# A helical minibinder on an acidic face of a bacterial calcium binding protein

The surface that the binder covered was made of a helix, the loop leading into it and a neighbouring strand. It belonged to a bacterial calcium binding protein, and its aspartates and glutamates surrounded a stretch of uncharged side chains. The binder was an 89-residue minibinder that laid its second helix along this face.

Target sequence: MSPWAPAALEALIEEATVDAYGEDEQLTGFFTMIEESLAVPFTTTVLGVEVSVVGVDLAEDGRVVARCARGSVRQDIGILDLPLPEPAPEGWQWIEAYRYWAR

Starting binder sequence: SVEALIAMHRSLPVQSRELVRQVAQTPGPGARRKLVLSFYADVMKFKRAMRELEKTASEETKRKIAELRAALDANLAELERELAEIERQ

Nothing was tested at the bench, so the structures and the effects on binding were all computed predictions. At each step a script made one or two substitutions in the incumbent, the best design up to that point.

## Helix 2 across the acidic face

The first step changed K to A at position 47, late in binder helix 2, and predicted binding was reduced. The lysine had formed a salt bridge with target E25, lain against target D19 and hydrogen-bonded to its backbone. Alanine only grazed D19. Binder R51 picked up a salt bridge to D19, but this apparently could not replace a long, positive side chain between the acids. The lysine stayed.

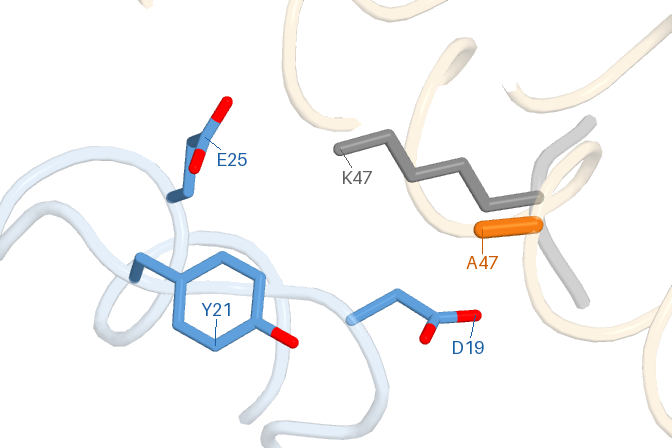
K to A at position 47, with the old side chain in gray, the new one in orange, and target D19, Y21 and E25 in blue. Each close-up shows one of several predicted models, with close polar atoms joined by dashes; only those that persist from model to model count as bonds in the text.

Next came L to V at position 37, nearer the start of the same helix, which was predicted to impair binding severely. Leucine had rested on D24, L27 and T28 of the target helix. Valine kept T28 and met L58 on the target strand, but gave up D24 and L27, while binder K45 lost its hold on target T32 and E35. The shorter, branched side chain probably could not fill the site without disturbing how the helix sat.

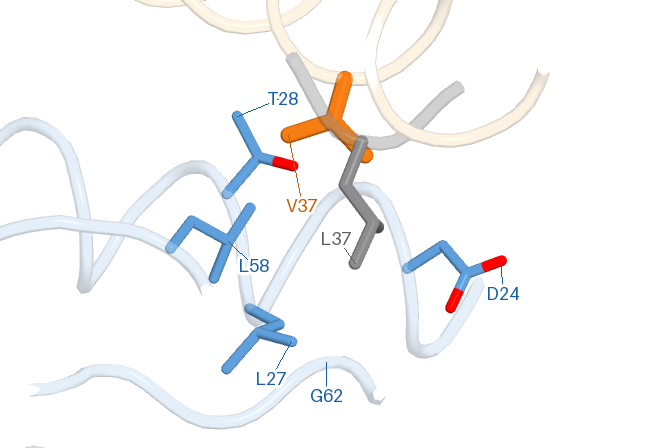
L to V at position 37, among target D24, L27, T28 and L58.

The third step combined G to I at position 30 with R to V at position 48, toward opposite ends of helix 2, and predicted binding was greatly reduced. The glycine had merely brushed target E60. The arginine had hydrogen-bonded to target T32 and the backbones of A16 and G29, and leaned on target G29 and M33. The variant could not be placed reliably on the target, so there were no new contacts to read. Loss of the arginine's network was a plausible cause, although the isoleucine may have contributed.

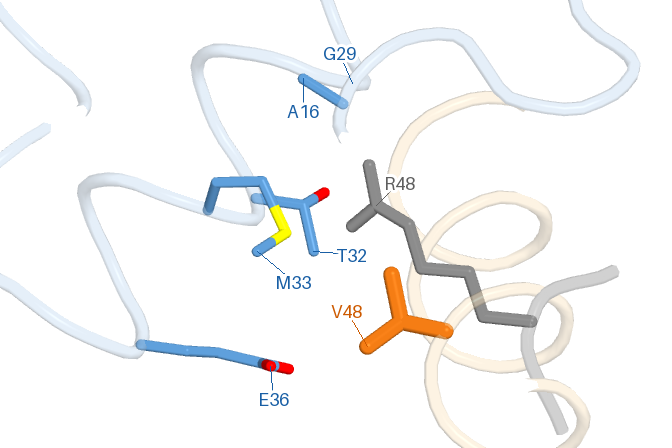
R to V at position 48, with target A16, G29, T32 and M33.

## The middle of the interface and its surroundings

With A to Y at position 41, midway along helix 2, predicted binding was essentially unchanged. Alanine had touched only target F31, whereas tyrosine also reached target T32 and E35 and hydrogen-bonded to the latter. Binder K34 gained a hydrogen bond to the backbone of target L58, but binder K45 lost its salt bridge to E35. There was room for a ring, though gains and losses may have cancelled, and the incumbent kept its alanine.

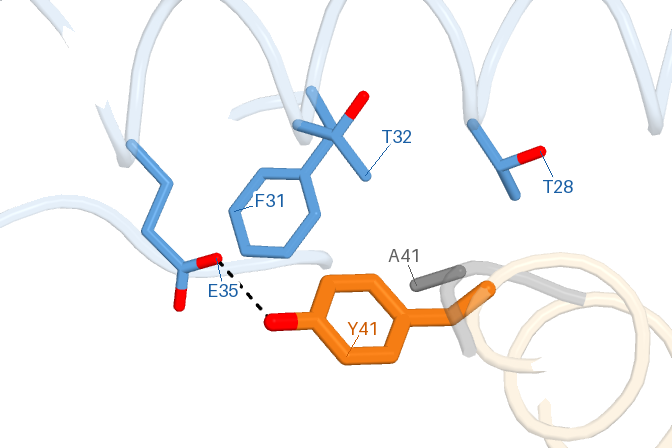
A to Y at position 41, beside target F31, T32 and E35.

One turn further on, M to N at position 44 also left predicted binding about the same. Methionine had stretched across target A20, E25, T28 and G29. Asparagine instead settled against target T32 and formed a hydrogen bond with it, while binder R48 no longer lay against target G29. A polar contact seemed able to stand in for the broad nonpolar one, but the substitution was not adopted.

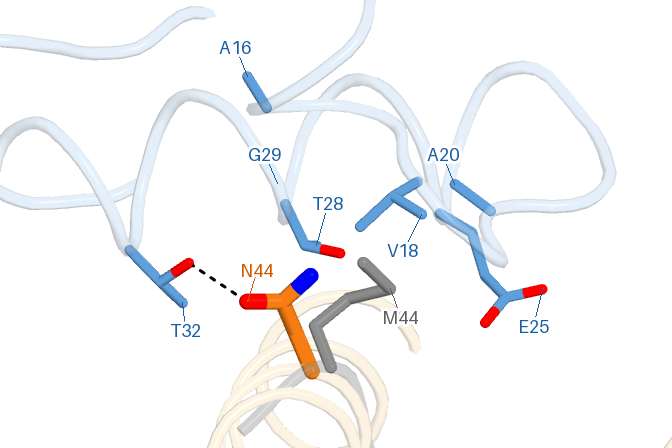
M to N at position 44, with target A20, E25, T28, G29 and T32.

Pairing K to H at position 34 with M to L at position 44, both in helix 2, was predicted to impair binding. Histidine gave up the lysine's salt bridge to target D57, stayed against target E60, and added contact with target L58, including a backbone hydrogen bond. Leucine only skimmed the surface that methionine had covered. New salt bridges from binder K45 and R51 to target E36 and D19, respectively, did not rescue the pair. The lost charge, the looser fit or both could have been responsible.

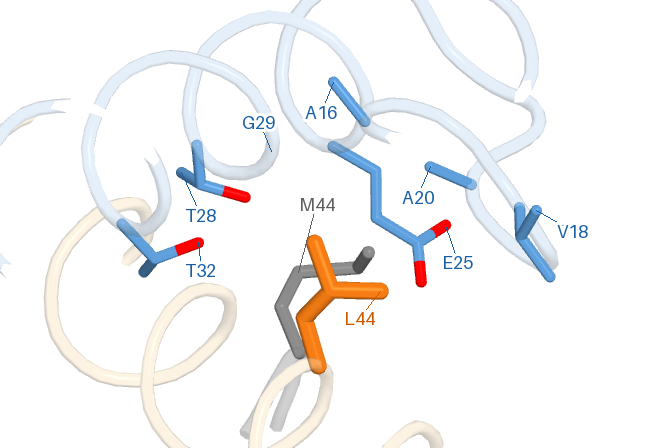
M to L at position 44, near target A20, E25, T28 and G29.

The seventh step changed L to E at position 37, and predicted binding was sharply reduced. Glutamate touched target T28 and L58, but brought a negative charge up to target D24, where leucine had offered a hydrocarbon surface. The salt bridges from binder R33 to target D24 and from binder K45 to target E35 both disappeared. Repulsion probably added to the damage, but valine and glutamate had both lost the snug fit against D24 and L27, suggesting that leucine's shape mattered as well as its neutrality.

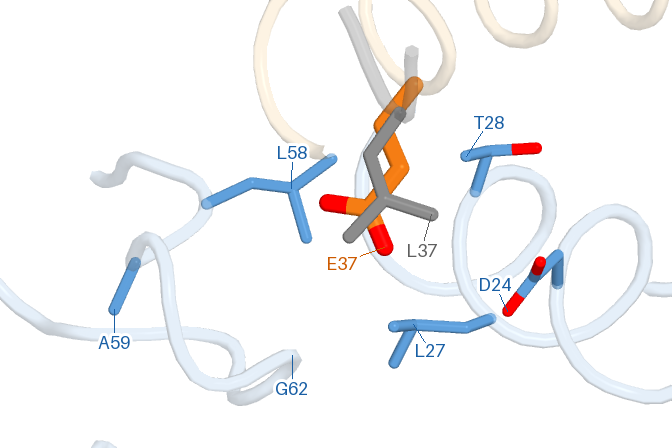
L to E at position 37, with target D24, L27, T28 and L58.

In binder helix 1, Q to R at position 15 made no appreciable difference to predicted binding. Neither side chain engaged the target consistently, so the extra positive charge was presumably too remote to help. The salt bridge from binder R51 to target D19 appeared here, as it had in both neutral and impaired variants, which made it a poor guide to outcome. The starting design remained the incumbent.

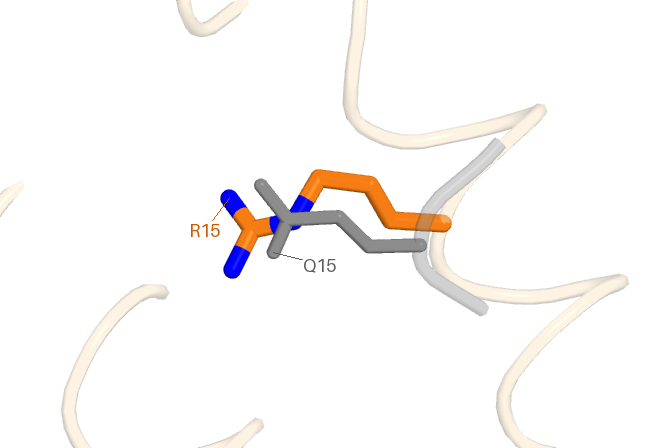
Q to R at position 15, with no target residue near enough to be drawn.

Back in helix 2, A to L at position 41 left predicted binding roughly unchanged. Leucine extended the contact from target F31 to target T28 and L58. Meanwhile binder L37 and Y40 came away from T28, and binder M44 from target A20. As with tyrosine, added bulk here seemed to win contacts at the expense of its neighbours, and alanine was retained.

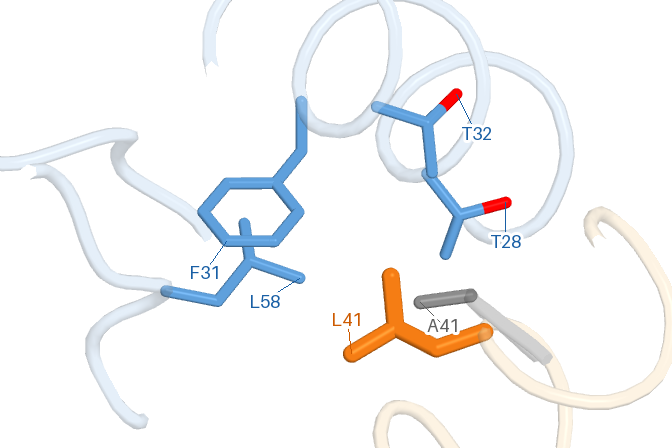
A to L at position 41, among target T28, F31, T32 and L58.

## The charged rim

The tenth step changed S to D at position 38, in helix 2, and predicted binding was improved. Serine had made no lasting contact with the target. Aspartate sat near target D57, a pairing that would ordinarily be repulsive, so its own contacts did not explain the gain. Elsewhere, binder K34 settled onto target L58 and hydrogen-bonded to its backbone, and binder R51 bridged to target D19. The aspartate may have helped orient K34, one turn away, although that hydrogen bond had appeared before without benefit. This design became the incumbent.

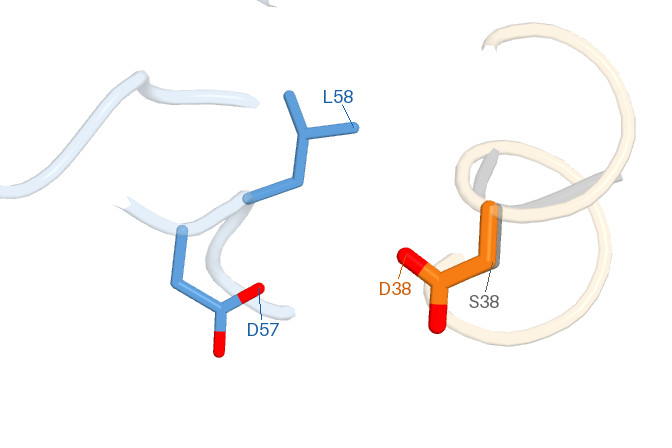
S to D at position 38, next to target D57 and L58.

On that background, R to H at position 33 together with M to F at position 44 reduced predicted binding. Early in helix 2, histidine replaced the arginine's salt bridge to target D24 with a hydrogen bond and close contact, and also bonded to the backbone of target E60. Phenylalanine kept target G29 but left A20, E25 and T28 for target A16, T32 and M33. Binder A41 lost target F31, and binder K45 its bridge to target E35. The ring may have shifted the helix, but its effect could not be separated from the histidine's.

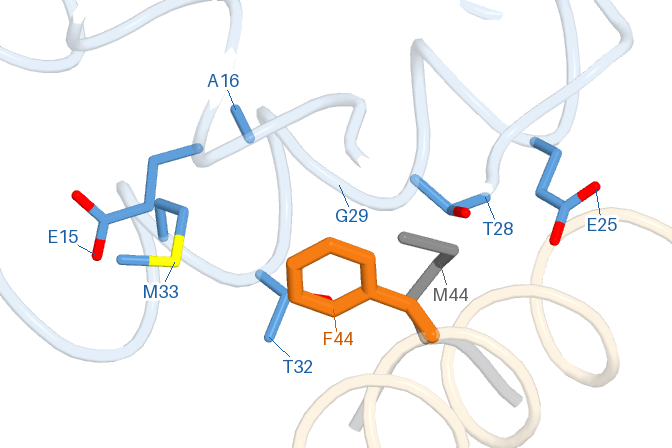
M to F at position 44, with target A16, E25, T28, G29, T32 and M33.

The following step, G to N at position 30 with K to N at position 47, was predicted to impair binding. Position 30 stayed in glancing contact with target E60. At position 47, asparagine still lay against target D19 but lacked the backbone hydrogen bond and the salt bridge to target E25. Binder K34 also lost its bonds to target D57 and L58. The result agreed with the earlier alanine in pointing to a need for lysine's charge and reach, though position 30 could have shared the blame. Neither substitution was kept.

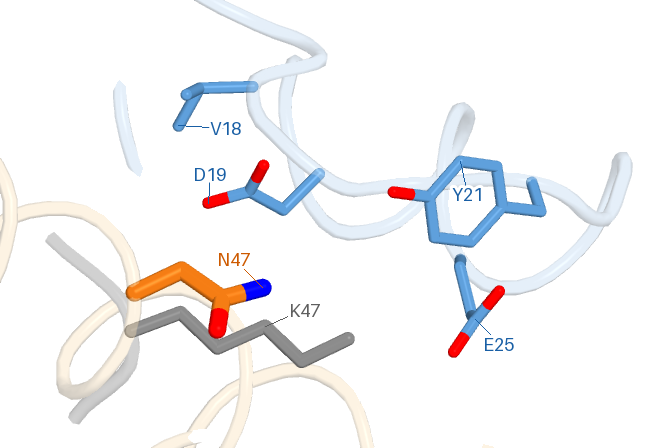
K to N at position 47, beside target V18, D19, Y21 and E25.

Then came G to D at position 28, in the binder loop before helix 2, with K to R at position 45, within that helix. Together they were predicted to improve binding. Arginine did what lysine had done, resting on target T32 and forming a salt bridge with target E35. The glycine had made no regular contact, and its replacement lay near another acid, target E60. Binder Y40 gained contact with target D24. These small changes did not clearly account for the improvement, and neither substitution could be credited alone. Both passed into the new incumbent.

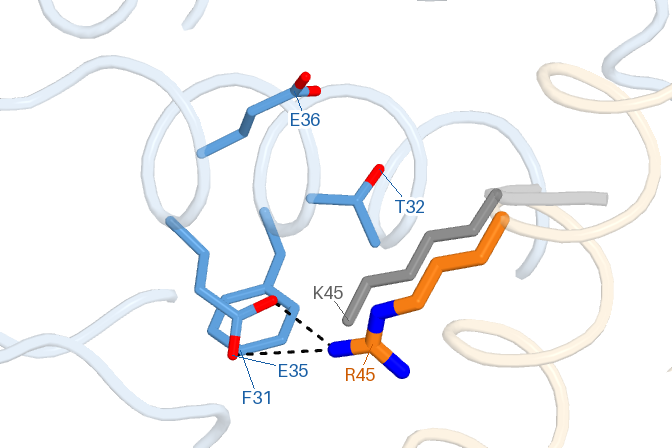
K to R at position 45, with target F31, T32, E35 and E36.

## The supporting helices and the start of helix 2

Changing E to Q at position 3, at the beginning of helix 1, left predicted binding much as it was. Neither residue made persistent contact with the target. Removing a negative charge might suit an acidic partner in principle, but it apparently counted for little so far from the interface, and the glutamate stayed.

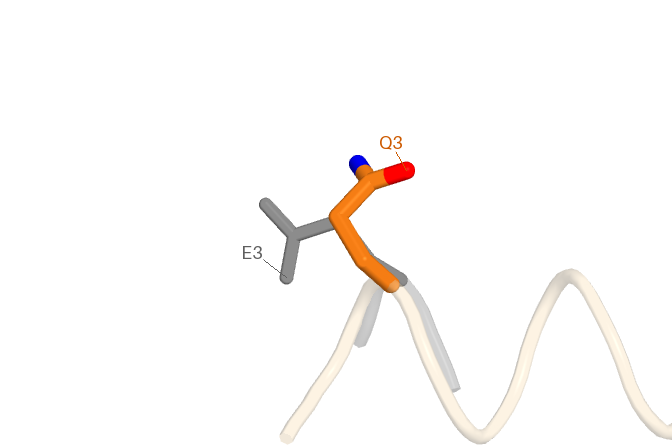
E to Q at position 3, with no target residue close enough to show.

After L to V at position 76, in helix 3, predicted binding was again about level with the incumbent's. Leucine had just reached target E25 and valine fell short, while a backbone hydrogen bond between binder Y40 and target T28 was lost. Neither contact seemed to bear much load, and the incumbent stood.

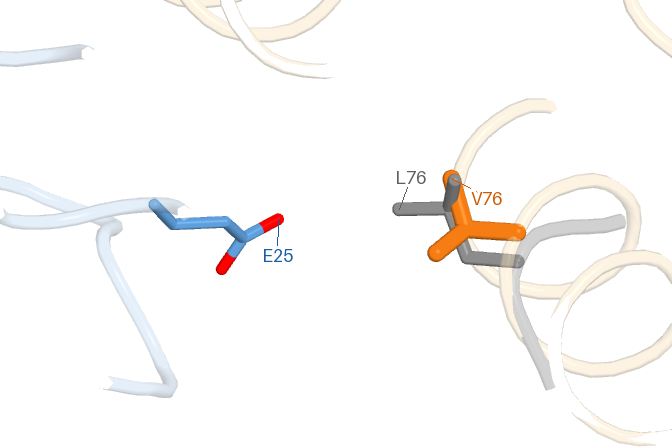
L to V at position 76, near target E25.

The sixteenth step joined Q to A at position 25, in helix 1, with R to T at position 33, in helix 2, and predicted binding was reduced. Binder position 25 had no stable contact before or after. The arginine's salt bridge to target D24 was gone, and the binder took up a different pose, with threonine against target R70 and V73. The arginine may have helped set the binder's orientation, although it was never replaced on its own. The pair was discarded.

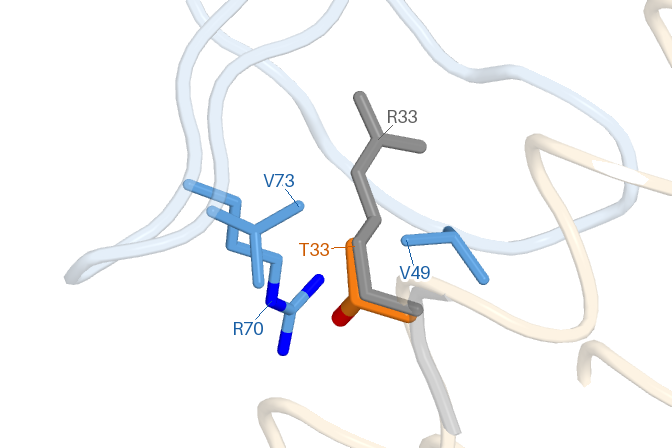
R to T at position 33, with the old binder laid onto the new pose and target V49, R70 and V73 drawn.

## The whole interface

The best design was the one from the thirteenth step, carrying G to D at position 28, S to D at position 38 and K to R at position 45. Its predicted binding was greatly improved over the start, and its interface was modelled with confidence.

Final binder sequence: SVEALIAMHRSLPVQSRELVRQVAQTPDPGARRKLVLDFYADVMRFKRAMRELEKTASEETKRKIAELRAALDANLAELERELAEIERQ

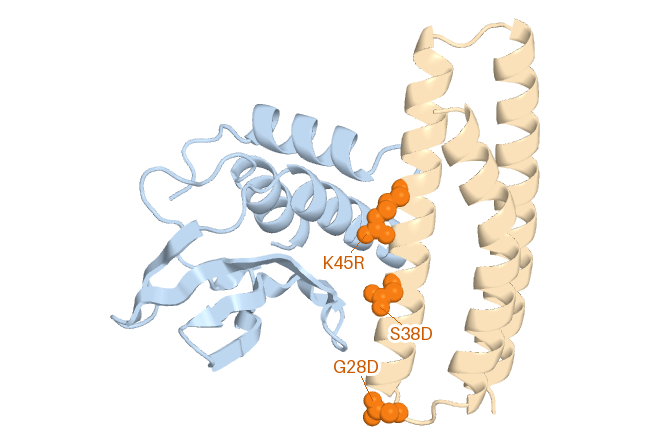
The final complex, with the target in pale blue, the binder in pale orange and the side chains that differ from the start as orange spheres.

For this target, the predictions favored a helix with a largely nonpolar centre and long, positive side chains around it. The clearest preferences were leucine at binder position 37, fitted against target D24, L27 and T28, and lysine at 47, between target D19 and E25. Paired substitutions suggested, less firmly, keeping binder R33 for target D24, binder K34 for target D57, and binder R48 for its hydrogen bonds to the target backbone. Aspartate at 38 was favored, as was aspartate at 28 together with arginine at 45, for reasons the contacts left open.

Binder Y40 lay in the centre but was never varied. Position 41 accepted larger side chains without gain, and position 44 accepted asparagine for methionine, whereas leucine and phenylalanine there appeared only in pairs that fared worse. Single substitutions in the supporting helices offered little. Above all, the predictions argued against shortening or acidifying position 37, and against stripping helix 2 of the basic side chains that reached the target's acids and backbone.